Tuning an antibody Fv against a Nakamurella CBS domain protein

The target was a CBS domain containing protein from Nakamurella, possibly just one domain of the full protein. The site was a surface made mostly of loops and strands, with hydrophobic side chains, exposed backbone and several acidic residues. All outcomes here are predictions drawn from computed structures of the Fv on its target, and nothing was measured.

Target sequence: MTSPRTAQPTDPVTRIMTTSVATIDAGASWAQALAELVGNQIGAVVLIDDNERIGLVSERDLIYALAQGEVDLQTRQVEEIATFDLIWAPADTSIAQAGSMMVDAEIRHLPVGDGHEVLGMISARDVLEVLVAAQRASLAGAR

Starting Fv: VH: QVQLQQSGTELKKPGASVKISCKATGYKFRSLIMEWIKQRPGHGLEWIGEIIPGYDRTNYNENFKGKATFTANTSSNTVYMQLSSLTSEDSAVYYCARYRVGLGFAYWGQGTLVTVSA VL: DIVMTQSQKFMSTSVGDRVSVTCKASQNIRNFLAWYQEKPGQSPKTLIYSASKRYSGVPDRFTGSASGTDFTLTITNVQSEDLAEYFCQQLQIIPKTFGGGTKLEIK

Predicted starting complex, target first:
Amino acid sequence: MTSPRTAQPTDPVTRIMTTSVATIDAGASWAQALAELVGNQIGAVVLIDDNERIGLVSERDLIYALAQGEVDLQTRQVEEIATFDLIWAPADTSIAQAGSMMVDAEIRHLPVGDGHEVLGMISARDVLEVLVAAQRASLAGAR
Amino acid sequence: QVQLQQSGTELKKPGASVKISCKATGYKFRSLIMEWIKQRPGHGLEWIGEIIPGYDRTNYNENFKGKATFTANTSSNTVYMQLSSLTSEDSAVYYCARYRVGLGFAYWGQGTLVTVSA
Amino acid sequence: DIVMTQSQKFMSTSVGDRVSVTCKASQNIRNFLAWYQEKPGQSPKTLIYSASKRYSGVPDRFTGSASGTDFTLTITNVQSEDLAEYFCQQLQIIPKTFGGGTKLEIK
């Protein structure tokens, strides 16, 4: 059950993170990754292979890769462009702190977990929604 | 190796409550998502809900709100499900399962049979 | 809630055959689909996750596939130990609903 109160910027990321995290195989094509990102209206997808290695492929990664010139989308593999040196939010990271991490690292998606297993995913939009709601509540109170 | 050990068979009367335990062994407890599933004969599998121990996150199937309550004891690596106001419709096998994000339900407990009869 | 439909409640086959168990989602669930095997007297065991990825230790004769909202578990070279009930489950949106199950009998 969701908490009866609205999430606050000081709450841990586990309060709002998604546990339904889109994944693709490391051997999947760039075309398959594009289809996942577009079809699911998400900005990043996680690679989890049989050895539980964790990578991330974002829309931005694919845009950079496609900008390199002629590419056969069906034969190129996503592991070629994935980021494996990920920045992780520990589960007790506050929502506001996660936002700061994303700004500082210039990323829009932050895996929540311990660096070995994904517990969930949080996006810059998730953080923004909480921060905007908190600001609206503060302005209403100040009137 | 990771194992989920559930508490034993329960025989209860209508109106009583029951608390089922699920103890995780073989790994650290703090970063996992535990699922609860109901199986009645002839009715298949029904998702009850989930808990992330130690982080105050629970999600319940609407059909089980007020029926099921999840708690955890992180020092003993155990999660609990309490079923209240038991009726014959609560007679089922109940499973706990470890959800690994991106990898599905990796491990299932052995199941706990609850029988509710007058 | 997302409804997961396994229209075939019962299937019969022979050792060595190829059989397909189907599951249809009531809406787009992307690849958030898992397949489970429940043998008599045992708890469920995960066979497939992410619609098509085989879980560790699962024989390669088990294959998952998807076309839109139609999902298929294919078992080739069926073995006597494949006698079980097979369930699909969507993992995209809570409640994480299961299909009704398909019992596979081996002649």

Binder residues carry H: or L: for the heavy or light chain, and target residues have no prefix. Numbering is sequential along each chain, with no antibody scheme applied.

In the starting model, H:Val101 of CDR-H3 sat among Thr19, Val21, Val118 and Leu119, while H:Arg98 paired with Glu117. The light chain lay along Ser20 to Thr23 and reached Asn40. Each trial made one or two swaps in the working design, meaning the best design up to that point, and was compared with it.

Trial 1 made the CDR-H2 swap H:Arg57Phe, and predicted affinity rose. The arginine had hydrogen bonded to the backbone of Thr14 and Met17, whereas the phenylalanine packed against both residues and Thr19. Nearby, H:Asp56 gained a backbone hydrogen bond to Thr14, and H:Tyr55 came away from that threonine. A methionine and two threonine methyl groups offer a fairly nonpolar surface, which probably suited a ring better than a flexible, charged side chain. The swap entered the working design.

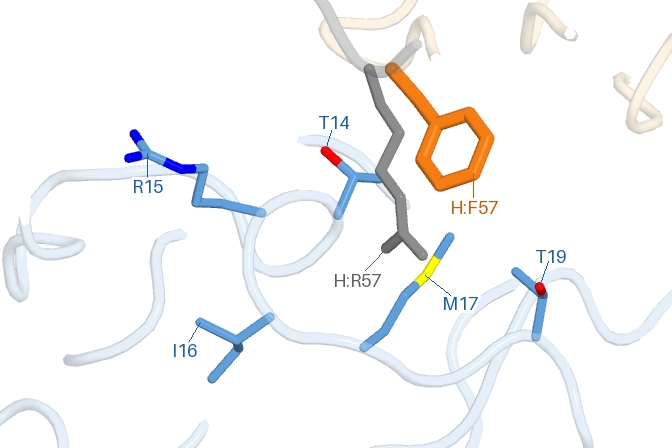
H:Arg57Phe, with the old side chain in gray, the new one in orange and target residues including Thr14, Met17 and Thr19 in blue. Throughout, dashed lines are the polar contacts of just the one model drawn; a bond that most other predictions lack is treated as absent in the text.

Trial 2 tested H:Tyr99Leu/H:Arg100His in CDR-H3, and computed binding went down sharply. The tyrosine had rested on Thr19 and hydrogen bonded to its backbone, but leucine only grazed it. Histidine, shorter than arginine and mostly neutral, lost the salt bridges to Glu52 and Glu117 and found no lasting partner. Several CDR-H2 contacts from the first trial also went, although L:Lys53 gained a salt bridge to Glu36. Either swap could have done the damage, and neither was kept.

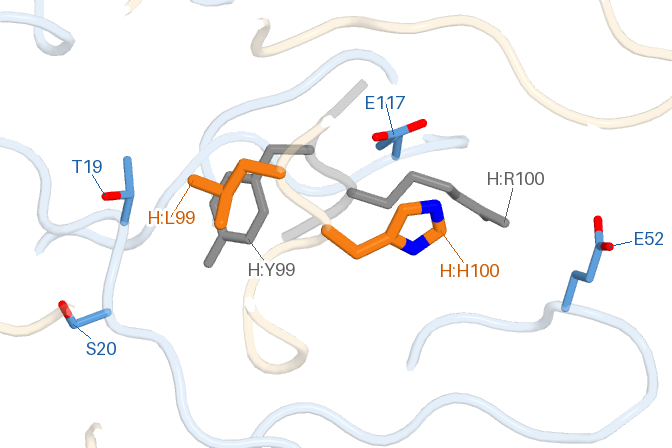
H:Tyr99Leu/H:Arg100His with target residues Thr19, Ser20, Glu52 and Glu117.

In trial 3, H:Tyr55Trp underperformed the working design in silico. Both rings packed against Ala91 and Asp92 from CDR-H2, so the contacts did not explain the drop. The larger indole found no additional partner and may simply have fitted this target loop less comfortably. Tyrosine stayed.

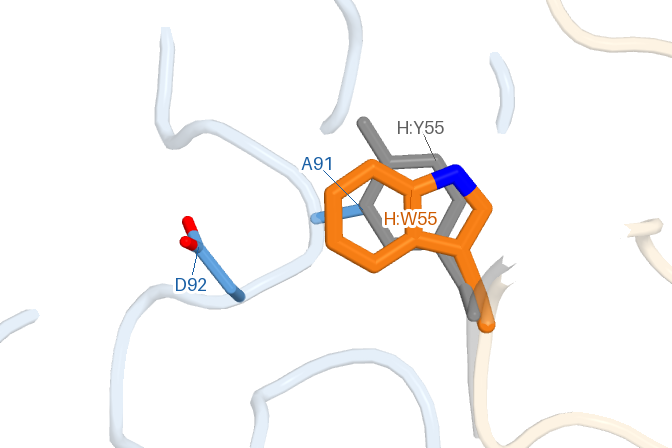
H:Tyr55Trp beside the target's Ala91 and Asp92.

Trial 4 combined H:Phe57Ser/L:Leu91Phe, which was computed to be unfavorable and was discarded. Serine made only a glancing contact with Thr14, where the ring had covered Thr14, Met17 and Thr19, and the hydrogen bond from H:Asp56 disappeared. In CDR-L3, residue L:91 kept its backbone bond to Ser20. Lost packing at H:57 was the more visible explanation, though the swaps were not separated.

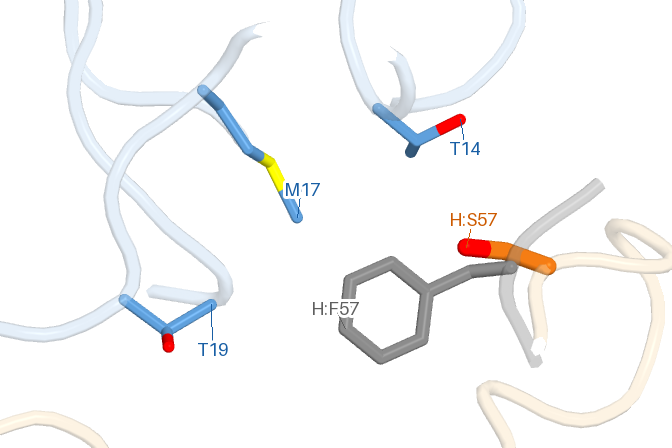
H:Phe57Ser with Thr14, Met17 and Thr19 of the target.

Trial 5 put L:Asn31Arg into CDR-L1, and predicted affinity stayed about level. The asparagine had brushed Glu36, and the arginine brushed both Glu36 and Asn40. A positive charge near an acid does not guarantee a salt bridge, and none formed here. The working design was unchanged.

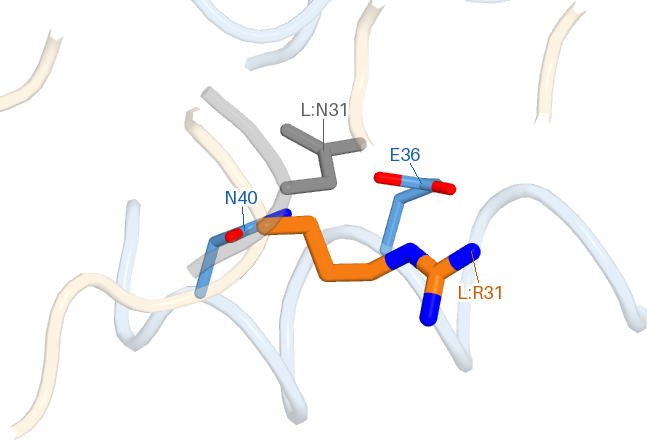
L:Asn31Arg near the target's Glu36 and Asn40.

Trial 6, H:Ile33Trp/L:Asn31Arg, outperformed the working design in silico. In CDR-H1, isoleucine had been packing on Thr19, while tryptophan spanned Met17, Thr19 and Leu119 and hydrogen bonded to the Leu119 backbone. L:Arg31 made a backbone hydrogen bond to Asn40, and L:Lys53 paired with Glu36. Meanwhile H:Phe57 gave up Met17 and Thr19, and H:Asp56 lost its bond to Thr14.

Since L:Asn31Arg alone had made little difference, the tryptophan was the likely source of the gain. An indole offers a broad nonpolar face plus an NH donor, a good match for hydrophobic side chains next to exposed backbone. Both swaps were carried forward.

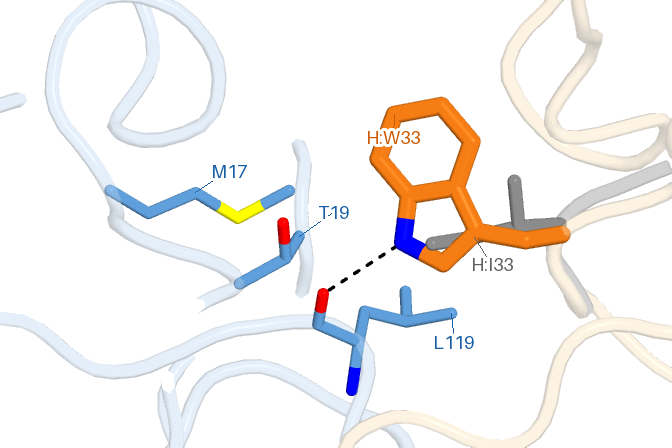
H:Ile33Trp with target residues Met17, Thr19 and Leu119.

Trial 7 introduced H:Arg100Gly/H:Leu103Arg, and predicted affinity fell steeply. Beforehand, H:Leu103 had packed against Ile48, and H:Arg100 had been only lightly touching Ile48 and Glu117. The variant could not be placed reliably on the target, so its contacts were unknown. Glycine may have loosened CDR-H3, or arginine may have been a poor neighbor for the nonpolar Ile48. The pair was dropped.

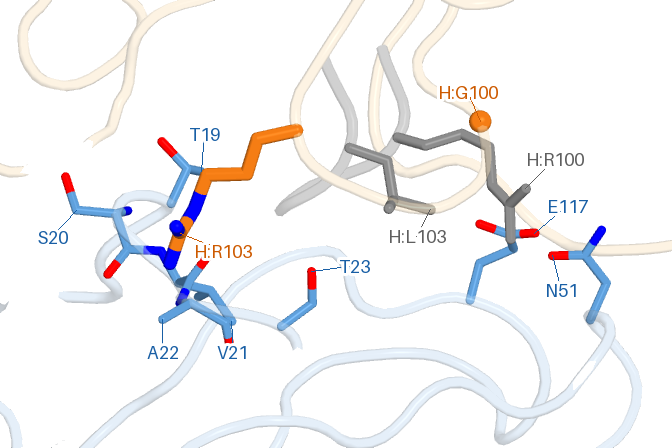
H:Arg100Gly/H:Leu103Arg laid onto the earlier design's pose, with target residues Thr19 to Thr23, Asn51 and Glu117.

Trial 8 made H:Tyr99Leu on its own, and computed binding hardly moved. Leucine held no stable contact with the target, so the tyrosine's packing and hydrogen bond at Thr19 appeared dispensable. This pointed toward H:Arg100His as the costly swap in trial 2, with the caveat that the working design had changed in between. Tyrosine was retained.

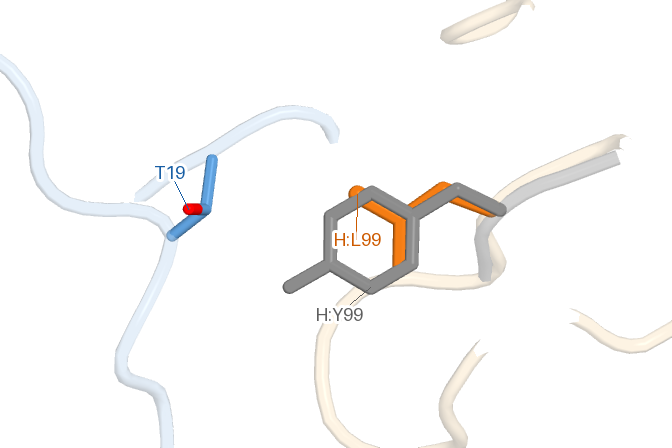
H:Tyr99Leu next to the target's Thr19.

With H:Phe57Leu/L:Tyr49Arg in trial 9, computed binding went down. Leucine still packed on Thr14, and the new arginine, at a framework position, turned a faint contact with Thr23 into a hydrogen bond. L:Leu91 gained a backbone bond to Ser20, while H:Tyr55 lost its packing against Asp92. The added hydrogen bonds evidently did not ensure a gain, but the contacts did not show which swap was responsible. Neither was adopted.

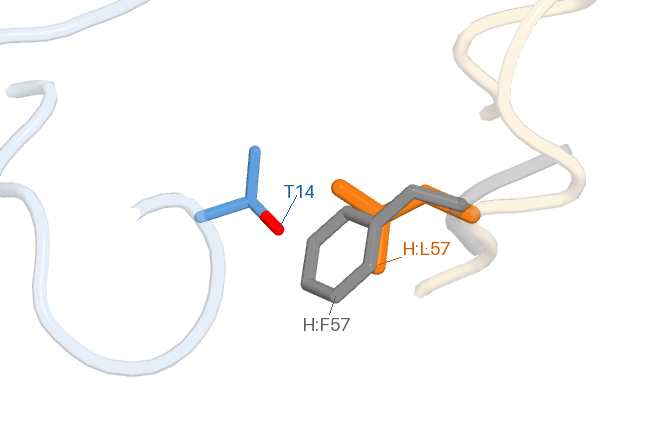
H:Phe57Leu beside Thr14 of the target.

Trial 10, H:Trp33Met/H:Tyr55Ile, underperformed in silico and was set aside. Methionine kept only Thr19, losing Met17, Leu119 and the hydrogen bond, for which its side chain has no donor. Isoleucine reached Ala91 but not Asp92. H:Phe57 recovered Met17 and L:Leu91 bonded to Ser20, apparently without making up the difference. Both replacements covered less of the target than the rings had, so both may have contributed.

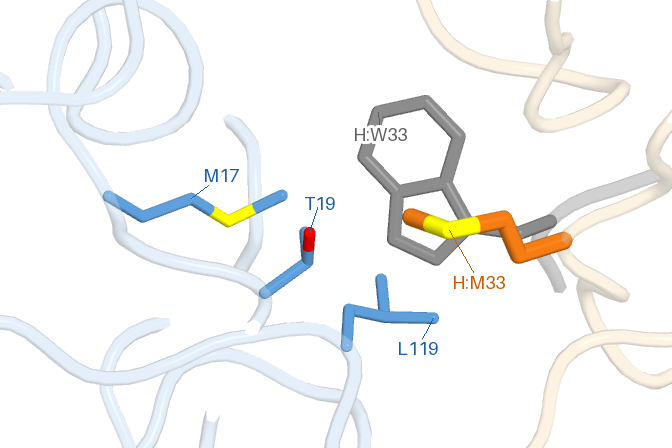
H:Trp33Met with the target's Met17, Thr19 and Leu119.

Trial 11 paired H:Leu32Ala/L:Leu91Phe and was computed to be roughly neutral. Both positions were marginal before and after, H:32 near Glu117 and Leu119, and L:91 near Ser20. Elsewhere, new packing on Asp114, His116 and Thr23 came with lost packing on Thr19 and lost hydrogen bonds to Thr23 and Asn40. The pair was not kept, but its tolerance added some support for blaming the serine in trial 4.

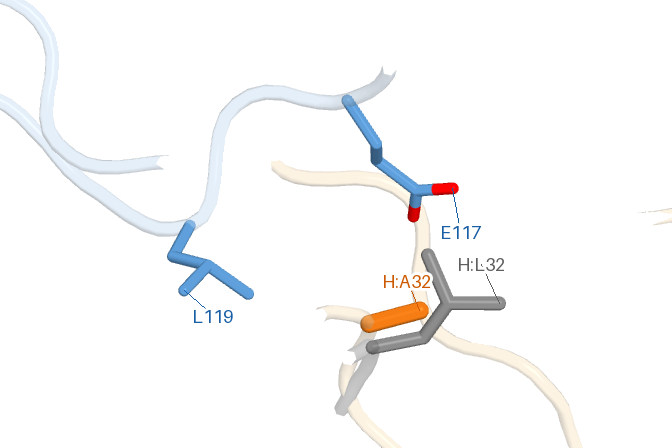
H:Leu32Ala near target residues Glu117 and Leu119.

In trial 12 the swap was H:Tyr99Gly, and predicted affinity fell. Glycine lost the Thr19 contacts and merely skimmed Glu117. The backbone hydrogen bonds from H:Gly102 to Thr23 and from L:Arg31 to Asn40 went too. Because leucine had given up Thr19 without penalty, the likelier explanation was that a sizable side chain here helped CDR-H3 hold its shape, while glycine left it too flexible. The working design kept its tyrosine.

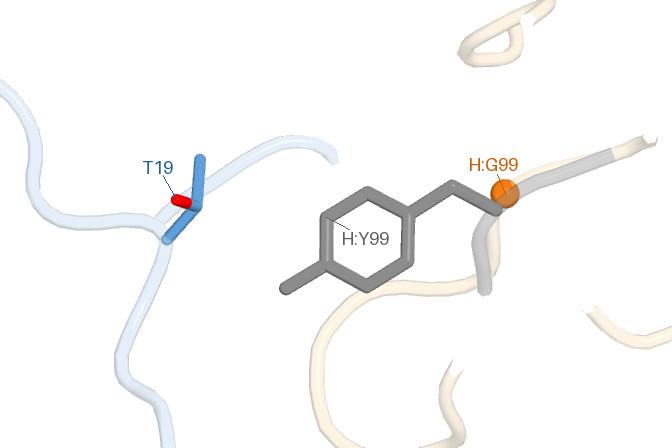
H:Tyr99Gly with Thr19 of the target.

Trial 13 tried H:Arg30Lys in CDR-H1, which performed about the same in silico. Arginine had leaned on His116, whereas lysine only just reached Asp114. The positive charge was preserved, and the His116 contact seemed to count for little. The swap was not taken up.

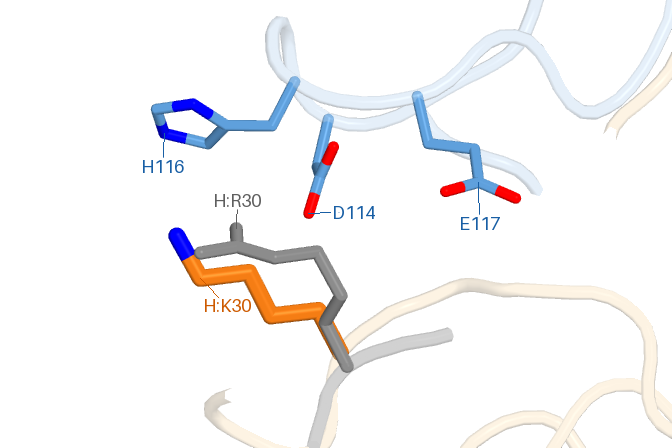
H:Arg30Lys with target residues Asp114, His116 and Glu117.

Trial 14 placed L:Lys53Leu in CDR-L2 and left predicted affinity essentially unchanged. Lysine's salt bridge to Glu36 and hydrogen bond to the Thr23 backbone gave way to loose contacts with Thr23, Ile24, Gln32 and Glu36. H:Gly102 also lost its bond to Thr23. New packing by H:Leu103 on Thr23 and L:Arg31 on Asn40 may have compensated, or the polar bonds may have been worth little in competition with water. Lysine remained.

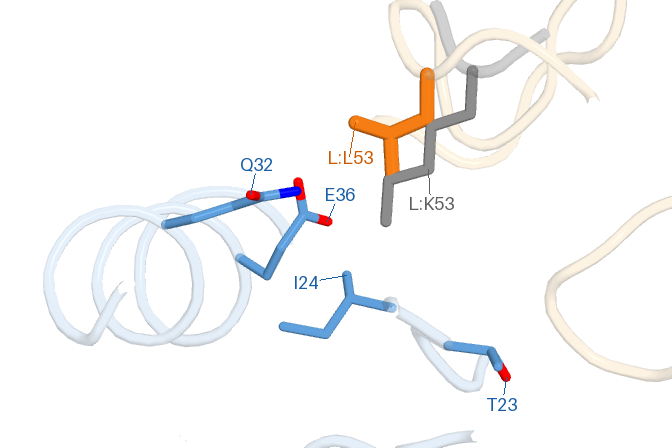
L:Lys53Leu among the target's Thr23, Ile24, Gln32 and Glu36.

For L:Arg30Lys, in trial 15, computed binding held about steady. Both side chains packed against Asn40 from CDR-L1, but only arginine hydrogen bonded to its backbone. A long, positively charged side chain seemed sufficient even without that bond. The working design stayed as it was.

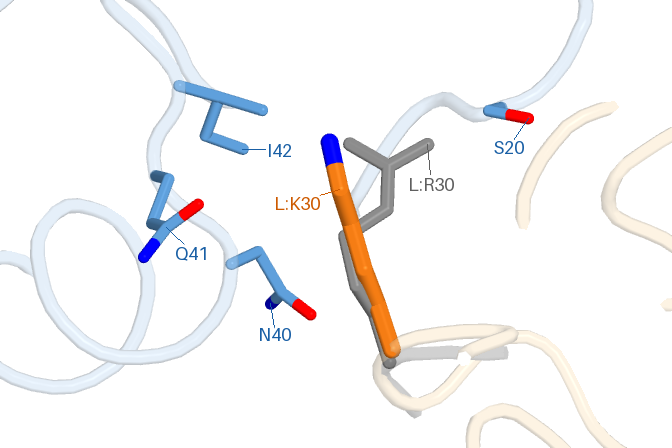
L:Arg30Lys with target residues Ser20, Asn40, Gln41 and Ile42.

Trial 16 made L:Arg31Gly/L:Gln92Glu, and computed binding went up. Glycine kept the backbone hydrogen bond to Asn40, which needed no side chain. In CDR-L3, glutamate kept the backbone bond to Ser20 and added a further hydrogen bond to it. A carboxylate is a good acceptor for a serine hydroxyl, and removing an underused arginine may also have helped, so the credit could not be divided. Both swaps were kept.

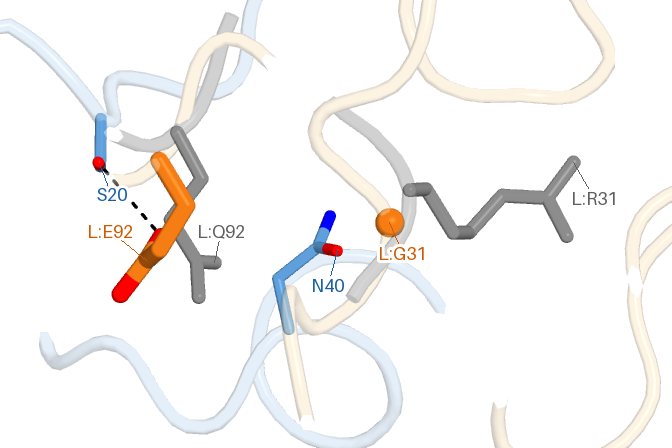
L:Arg31Gly/L:Gln92Glu with the target's Ser20 and Asn40.

The design from trial 16 was the best overall. It differed from the start by H:Ile33Trp/H:Arg57Phe/L:Asn31Gly/L:Gln92Glu, far outperformed it in silico, and had a confidently modeled interface.

Final Fv: VH: QVQLQQSGTELKKPGASVKISCKATGYKFRSLWMEWIKQRPGHGLEWIGEIIPGYDFTNYNENFKGKATFTANTSSNTVYMQLSSLTSEDSAVYYCARYRVGLGFAYWGQGTLVTVSA VL: DIVMTQSQKFMSTSVGDRVSVTCKASQNIRGFLAWYQEKPGQSPKTLIYSASKRYSGVPDRFTGSASGTDFTLTITNVQSEDLAEYFCQQLEIIPKTFGGGTKLEIK

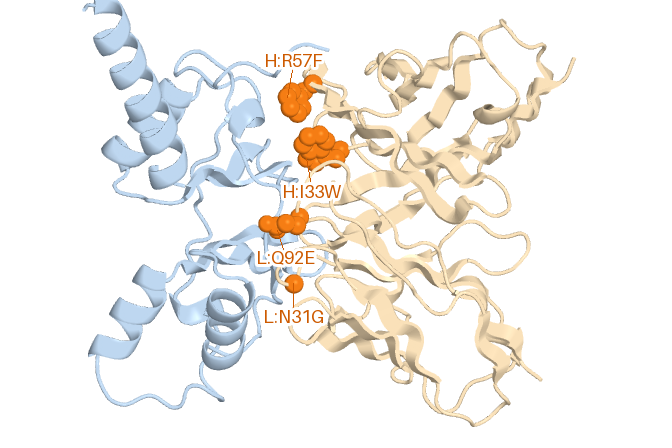
The whole final complex, with the target in pale blue, the binder in pale orange and the side chains that differ from the start as orange spheres.

For this target, the predictions favored aromatic coverage by the heavy chain. That meant tryptophan at H:33 across Met17, Thr19 and Leu119, with its bond to the target backbone, phenylalanine at H:57 against Thr14, and tyrosine at H:55 against Ala91 and Asp92. In the final model, H:Val101 and H:Leu103 supplied aliphatic packing, L:Phe32 covered Ser20 and Val21, and H:Arg98 paired with Glu117, although none of these was varied alone. On the light chain, the favored combination was glycine at L:31 with a carboxylate at L:92 for Ser20. Lysine at H:30 or L:30 and leucine at L:53 or H:99 were tolerated without benefit.

The predictions argued against tryptophan at H:55, glycine at H:99, and every pair of swaps that removed a ring from H:33, H:55 or H:57. The two largest losses both involved replacing H:Arg100, each time alongside another CDR-H3 swap, so the cautious reading favored keeping that arginine and the nonpolar residue facing Ile48.